# Substitutions in a nanobody directed against a bacterial HNH endonuclease

The surface covered by the nanobody comprised one face of a helix near the N terminus of a bacterial HNH endonuclease, together with neighbouring strands and loops. All structures and binding outcomes described here were computed, and none was measured.

Target sequence: MSNSWNIPLWLELEVRQRDKRCVYCGIEFTSSRISKKTAPSWEHIINDAKIITRENIALCCCSCNASKGQKELSVWLESKYCQEKNINKDTVSLIIKQALENK

Starting nanobody sequence: EVQLLESGGGEVQPGGSLRLSCAASGFTLSDYHMSWYRQAPGKQREWVSVIDNSGSANYAESVKGRFTISRDNAKNTLYLQMSSLRAEDTAVYYCVRIVPDEGGPNIYKIDYWGQGTLVTVKP

Predicted starting complex, target first:
């Protein structure tokens, strides 16, 4: 399989079922045919493309993806972007809370 | 013509078992990724299980350990063995064929859906 995400089929199916909303800001996803603003984008929670697990692969909106970039999760959560959007250890999705606890 | 025909649904008590079958025609089943989806009344369709074209099986967390996906290539048939059934498993179950998706955020897409078979787990 040669694709730019290197994400296996089962993981795509699982993550799309789990992450109906951006894991960070909670915005509901819609089809990219409806709006690119509410379309999901692939997120590596730990910014390492080799970690392709259900614990590290998630869906987030394009805005959160761009803001986080390559920043470490705990550092990014203290950013002004996250403060303004009420994104913190208490408001993020369960998969993000679990990633914070396992560090 | 690609066709997917599910059978084996019915009523069952909690803790019971059922085996669903999906007879495929118009293509060789083992050349494709195949999957089961379900839709409970008033809810969106949800993924249940997948078997990839290499024969590797994976499951949604809610059914893991209770459901087994398999195929019989000689009969061109996909199966879902369901055990330890619960009220929340009540749904119409669909057999689907999965192909690569081009030009979107999805890596894969469903190109054919069966008509579905109803599974009712009595409360």
């Amino acid at each position: 399989m040669s694709n730019s995400w290197n994400i296996p089929l089962w993981l795509e199916l699982e993550v799309r079922q789990r992450d109906k909303r951006c894991v960070y800001c909670g915005i509901e996803f819609t089809s990219s045919r409806i709006s690119k603003k509410t379309a999901p984008s692939w997120e590596h929670i730990i910014n390492d493309a080799k970690i392709i697990t259900r614990e590290n692969i998630a869906l987030c909106c394009c805005s959160c993806n761009a803001s986080k970039g390559q920043k470490e999760l705990s550092v990014w959560l203290e950013s002004k972007y996250c403060q303004e959007k009420n994104i913190n250890k208490d408001t993020v999705s369960l998969i993000i809370k679990q990633a914070l606890e396992n560090k | 013509e690609v066709q997917l025909l599910e059978s084996g649904g019915g009523e069952v008590q909690p803790g019971g078992s059922l085996r669903l079958s999906c007879a495929a025609s118009g293509f060789t089943l083992s050349d494709y990724h195949m999957s089961w989806y379900r839709q409970a009344p008033g809810k969106q369709r949800e993924w249940v299980s997948v078997i990839d074209n290499s024969g590797s099986a994976n499951y949604a967390e809610s059914v893991k350990g209770r459901f087994t996906i398999s195929r019989d290539n000689a009969k061109n048939t996909l199966y879902l063995q369901m055990s330890s059934l619960r009220a929340e498993d009540t749904a119409v179950y669909y057999c689907v064929r999965i192909v690569p998706d081009e030009g979107g955020p999805n890596i894969y897409k469903i190109d054919y859906w069966g008509q579905g078979t109803l599974v009712t787990v009595k409360p």

Residues were numbered sequentially along each chain, without an antibody numbering scheme. In the starting model, the binder's His33, Trp47, Val50, Asn58 and Ile98 lay against the target helix, while residues 105 to 108 of its third complementarity-determining region (CDR3) met target Leu9, Glu12, Arg16 and Trp42. Each mutant was compared with its parent sequence, the best design at that point.

## Val50 to Phe

Binder Val50, in CDR2, rested against target Leu9, Trp10 and Leu13. Following its substitution by Phe, the complex showed impaired predicted binding, and the parent sequence was retained. The mutant could not be placed reliably on the target, but the ring was plausibly too bulky for a space that suited valine.

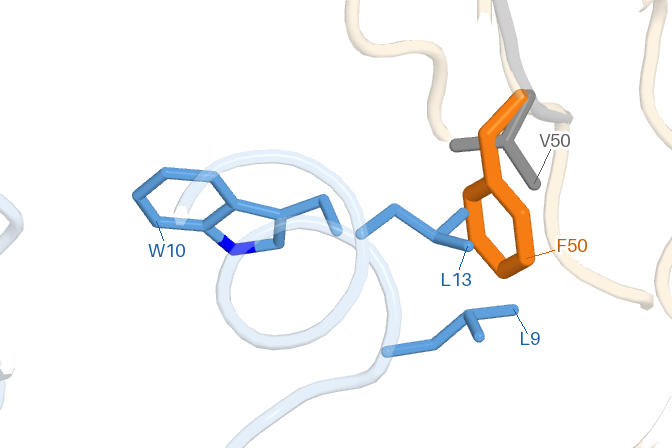
Val50 to Phe, laid onto the parent's pose, with the old side chain in gray, the new one in orange and target Leu9, Trp10 and Leu13 in blue. The close-ups each come from a single predicted structure, whose polar contacts are dashed; some don't hold up in repeat predictions, and the text doesn't count them.

## Ile107 to Phe

Phe was substituted for binder Ile107, which touched target Glu12 and formed a backbone hydrogen bond to it. The predicted outcome for binding was a large improvement, and this mutant became the parent sequence. The ring contacted target Glu12, Arg16, Pro40, Ser41, Trp42 and Leu59, while binder Asn106 gained hydrogen bonds to target Asn3, Ser4 and Trp42. Phenylalanine probably filled a largely nonpolar pocket between helix and strands that isoleucine had not reached.

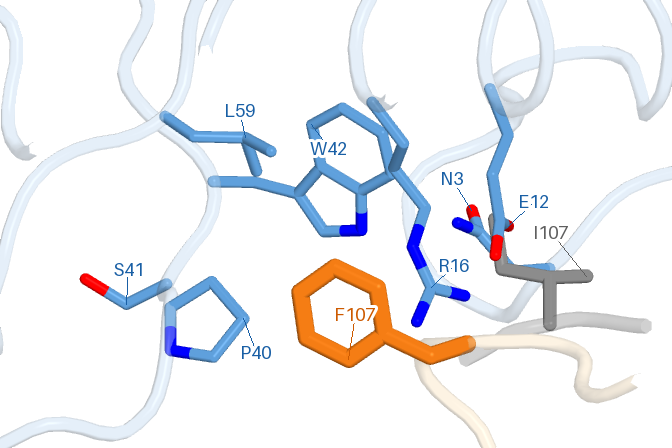
Ile107 to Phe, with target Glu12, Arg16, Pro40, Ser41, Trp42 and Leu59.

## Tyr108 to Ser

Binder Tyr108 lay against target Leu9 and Glu12, with backbone hydrogen bonds to Glu12 and Arg16. With Ser in its place, interaction with the target was predicted to be strongly disfavoured, and Tyr was kept. Serine preserved the backbone bonds and added a hydrogen bond to Glu12, but this apparently could not compensate for losing the ring's packing against the helix.

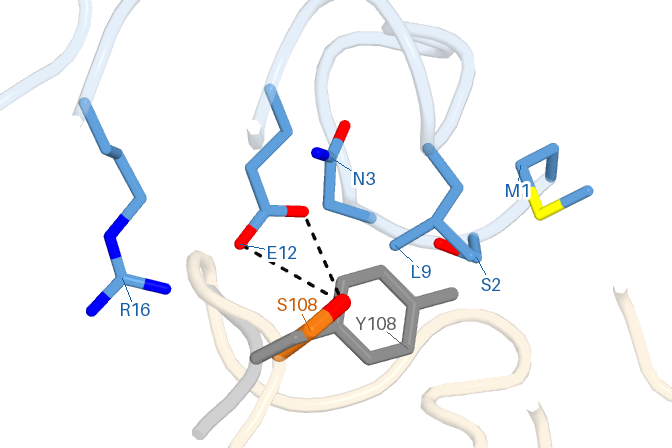
Tyr108 to Ser, with target Leu9, Glu12, Arg16 and the N-terminal residues.

## Phe107 to Lys

Binder Phe107 occupied the pocket bordered by target Arg16, Pro40, Trp42 and Leu59. Its substitution by Lys strongly disfavoured computed binding and was not carried forward. No dependable pose emerged. A flexible, positively charged chain would probably be costly to bury among nonpolar groups and beside an arginine.

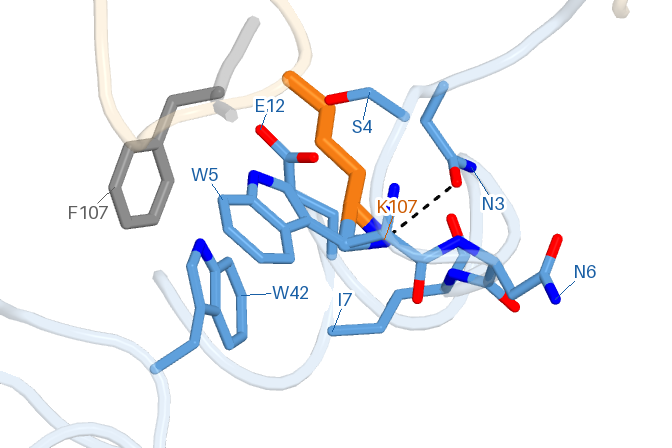
Phe107 to Lys, with target Asn3 to Ile7, Glu12 and Trp42.

## Gly103 to Asp

Binder Gly103, in CDR3, only grazed target Ser32 and was replaced by Asp. The mutant's predicted grip on the target was tighter than before, and it became the parent sequence. Asp103 formed a backbone hydrogen bond to Ser32 and lay against target Arg33, making a salt bridge. These contacts may have helped, although simply replacing a flexible glycine could also have steadied the loop.

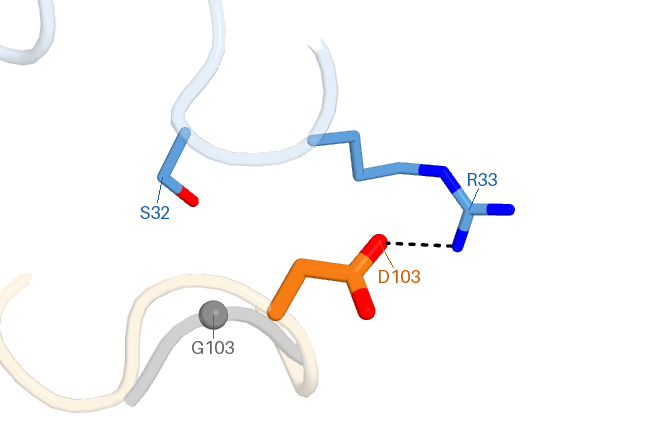
Gly103 to Asp, with target Ser32 and Arg33.

## Gly104 to Leu and Tyr108 to His

Binder Gly104, which had no persistent target contact, was changed to Leu, and Tyr108, which lay against target Leu9 and Glu12, to His. Following these substitutions, the complex showed improved predicted binding, and both entered the parent sequence. Leu104 met target Pro40, while His108 retained the tyrosine's contacts and added a hydrogen bond to Glu12. Binder Phe107 no longer touched Glu12. Either the new nonpolar contact or the hydrogen bond could have contributed, and this mutant alone did not separate them.

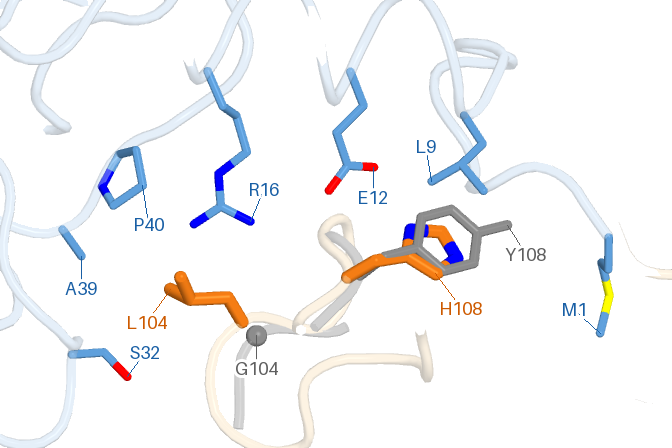
Gly104 to Leu and Tyr108 to His, with target Leu9, Glu12, Arg16, Ser32, Ala39 and Pro40.

## Asn106 to Ser

Ser was substituted for binder Asn106, which rested against target Asn3 and Trp5 and made backbone hydrogen bonds to Asn3 and Trp42. The computed outcome for binding was essentially no change, so the parent sequence stood. Serine lost the packing but kept both bonds, suggesting that the backbone mattered more here than the side chain.

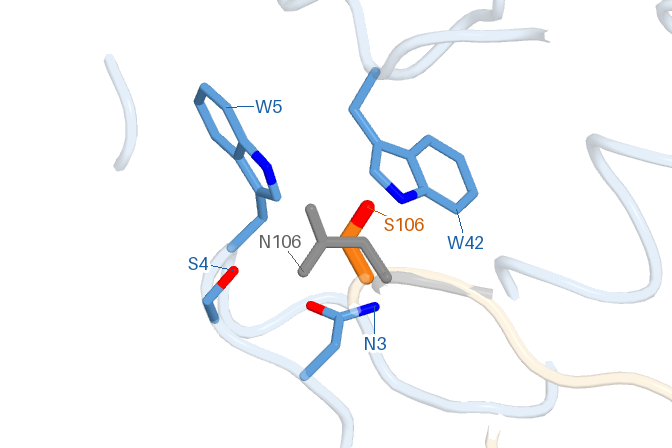
Asn106 to Ser, with target Asn3, Ser4, Trp5 and Trp42.

## Phe107 to Tyr

Binder Phe107 contacted target Arg16, Pro40, Ser41, Trp42 and Leu59. In the Tyr mutant, interaction with the target was predicted to be strongly disfavoured, and Phe was retained. Tyrosine formed a hydrogen bond to the Trp42 backbone but lost contact with Pro40 and Ser41, and binder Asn106 parted from target Trp5. Accommodating the hydroxyl probably moved the ring from its preferred position.

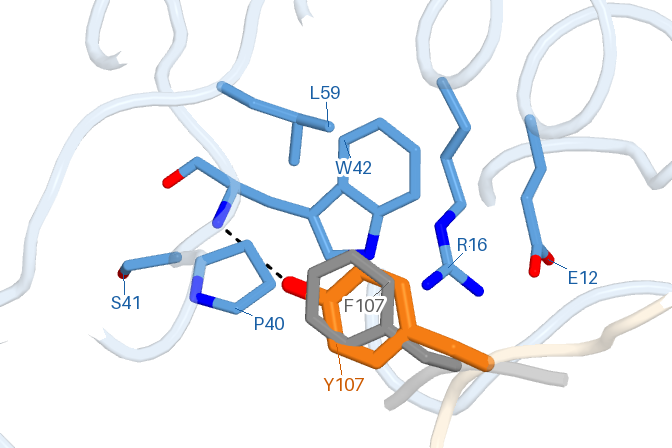
Phe107 to Tyr, with target Glu12, Arg16, Pro40, Ser41, Trp42 and Leu59.

## Phe107 to Trp

Binder Phe107, seated in the same pocket, was next replaced by Trp. This substitution strongly disfavoured modelled binding and was discarded. The indole reached most of the same target residues, gaining Glu12 and losing Ser41, but binder Asn106 lost its backbone hydrogen bonds to target Asn3 and Trp42. The larger ring seemed to fit only by displacing the adjacent backbone.

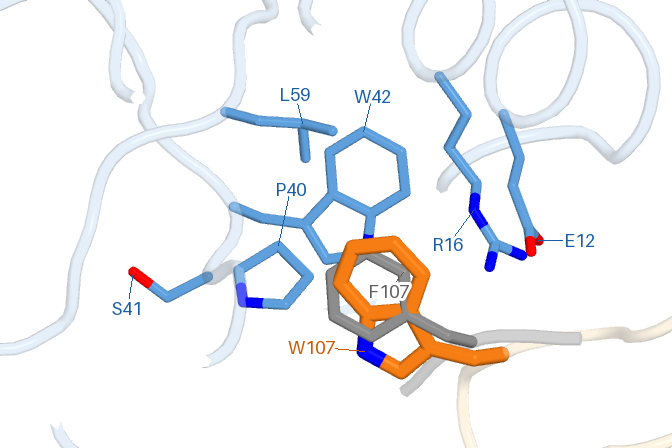
Phe107 to Trp, with target Glu12, Arg16, Pro40, Ser41, Trp42 and Leu59.

## Ile98 to Glu

Binder Ile98, at the base of CDR3, lay against target Leu9 and Leu13 and was changed to Glu. The mutant's predicted grip was far looser than before, and Ile was kept. The model gave no trustworthy arrangement of the complex. A carboxylate facing two leucines would presumably shed water without gaining a polar partner.

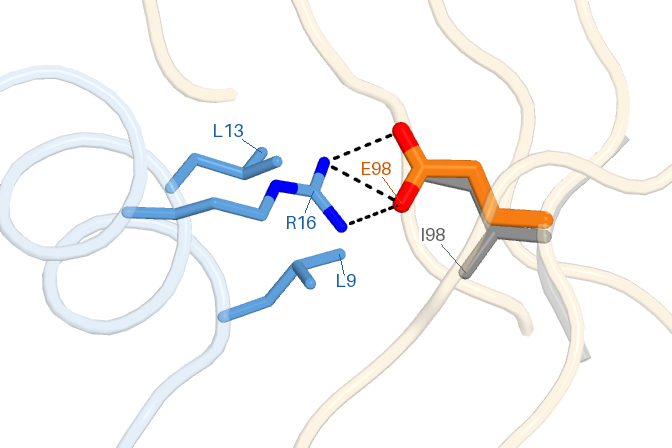
Ile98 to Glu, with target Leu9, Leu13 and Arg16.

## Glu102 to Asp and Asp103 to Asn

Binder Glu102, which made no lasting target contact, became Asp, while Asp103, which engaged target Ser32 and Arg33, became Asn. Following these substitutions, the complex showed roughly unchanged predicted binding, and the parent sequence remained. Neither new residue held a stable contact. The salt bridge therefore appeared dispensable in this background, and the earlier gain at position 103 may have owed more to replacing glycine than to adding charge.

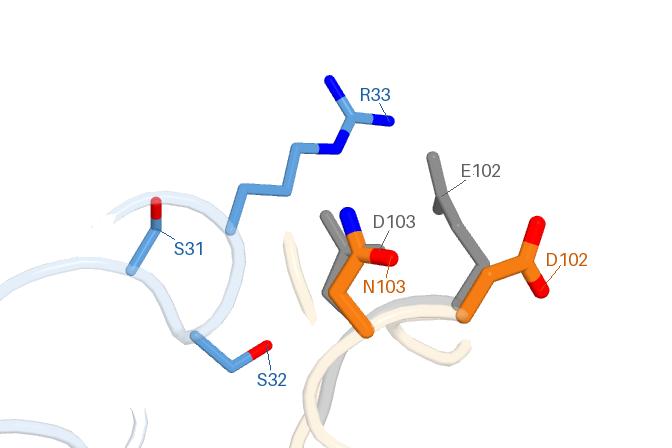
Glu102 to Asp and Asp103 to Asn, with target Ser31, Ser32 and Arg33.

## Asn58 to Leu

Leu was substituted for binder Asn58, a CDR2 residue resting on target Trp10. The predicted outcome for binding was a steep decline, and Asn was retained. The nanobody shifted, bringing its Leu58, Val50 and Asp52 against target Met1 and its Asp101 into a salt bridge with target Arg16. Binder framework residue Trp47 lost its contacts with target Leu13, Glu14 and Gln17. The added hydrophobic group may thus have encouraged a pose that sacrificed the framework's hold on the helix.

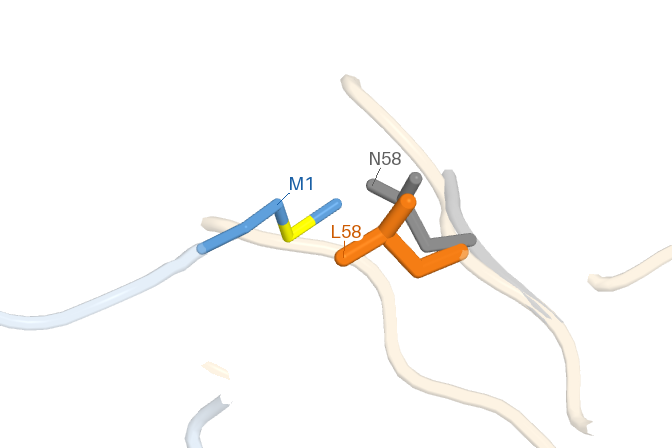
Asn58 to Leu, with the parent binder laid onto the new pose and target Met1 shown.

## Ile98 to Leu and Asp103 to Glu

Binder Ile98, touching target Leu9 and Leu13, was changed to Leu, and Asp103, touching target Ser32 and Arg33, to Glu. In this mutant, interaction with the target was predicted to be largely unaffected, and neither substitution was adopted. Leu98 contacted only Leu13, while Glu103 reproduced the aspartate's contacts. Both changes were probably tolerated because they conserved the chemistry of the side chain.

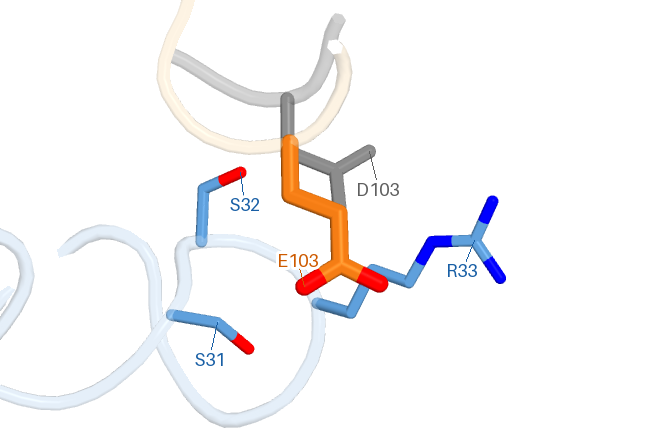
Asp103 to Glu, with target Ser31, Ser32 and Arg33.

## His108 to Tyr

Binder His108 lay against target Leu9 and Glu12, with a side-chain hydrogen bond to Glu12 in addition to its backbone bonds. Restoring Tyr had an approximately neutral influence on predicted binding, and His stayed in the parent sequence. The side-chain bond disappeared, the packing and backbone bonds persisted, and binder Phe107 regained contact with target Glu12. Since either ring served, the earlier paired improvement most likely came from Gly104 to Leu.

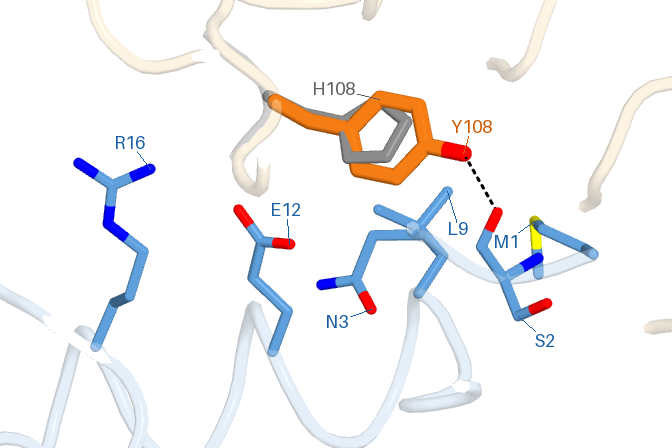
His108 to Tyr, with target Leu9, Glu12, Arg16 and the N-terminal residues.

## Phe107 to Pro

Binder Phe107, whose neighbours included target Arg16, Trp42 and Leu59, was replaced by Pro. The mutant's computed grip was far looser than before, and the parent sequence was kept. No pose could be assigned with confidence. Proline was probably too short to fill the pocket, and its constrained backbone may also have distorted the loop.

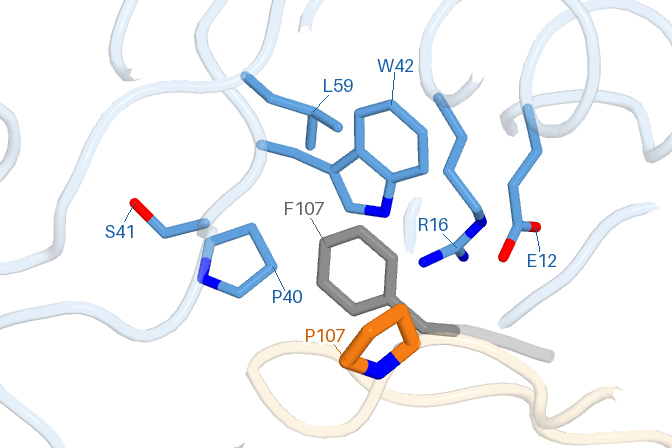
Phe107 to Pro, with target Glu12, Arg16, Pro40, Ser41, Trp42 and Leu59.

## Leu104 to Phe

Binder Leu104 rested on target Pro40. Following its substitution by Phe, the complex showed impaired predicted binding, and Leu was retained. The ring still touched Pro40 and also reached target Arg16 and Thr30, whereas binder Asn106 lost contact with target Trp5. These contacts did not clearly explain the decline, since losing Trp5 had been tolerated in the Ser106 mutant.

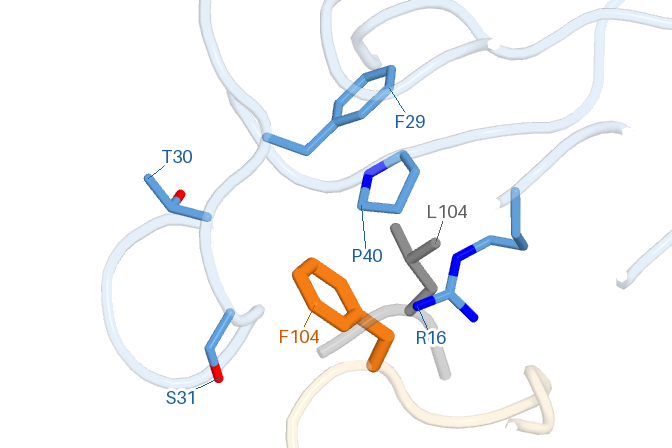
Leu104 to Phe, with the parent binder laid onto the new pose and target Arg16, Phe29, Thr30, Ser31 and Pro40 shown.

## The resulting design and the preferences of the target

The best design combined Gly103 to Asp, Gly104 to Leu, Ile107 to Phe and Tyr108 to His. It was predicted to bind far better than the starting nanobody, with a confidently modelled interface.

Final nanobody sequence: EVQLLESGGGEVQPGGSLRLSCAASGFTLSDYHMSWYRQAPGKQREWVSVIDNSGSANYAESVKGRFTISRDNAKNTLYLQMSSLRAEDTAVYYCVRIVPDEDLPNFHKIDYWGQGTLVTVKP

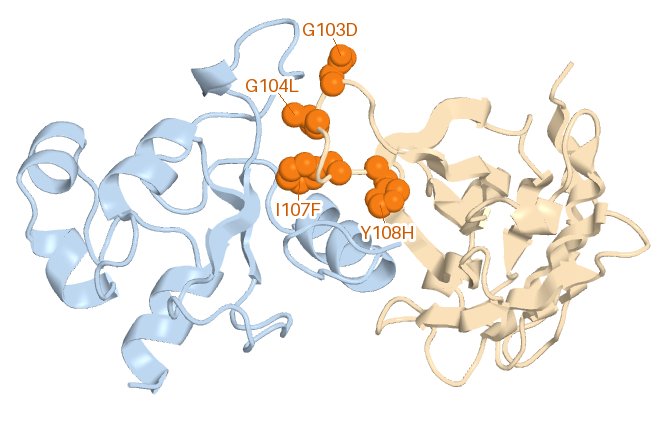
The whole final complex, with the target in pale blue, the binder in pale orange and the side chains that differ from the start as orange spheres.

The predictions favoured, above all, Phe at binder position 107, in the pocket formed by target Arg16, Pro40, Ser41, Trp42 and Leu59. Ile, Lys, Tyr, Trp and Pro all fared far worse. Beside it, they favoured a His or Tyr ring at 108 against target Leu9 and Glu12, and Leu over Gly or Phe at 104. Binder position 106 accepted Asn or Ser with its backbone bonds intact, while 103 preferred Asp to Gly and tolerated Asn or Glu in paired substitutions.

Along the target's hydrophobic helix face of Leu9, Trp10 and Leu13, the predictions favoured aliphatic binder residues, Val at 50 and Ile or Leu at 98, with Asn58 retained and Trp47 seated against the helix. They argued against extra bulk at 50, a negative charge at 98 and leucine at 58. Across the site, a close fit of side chain to surface appeared to count for more than an additional hydrogen bond or salt bridge.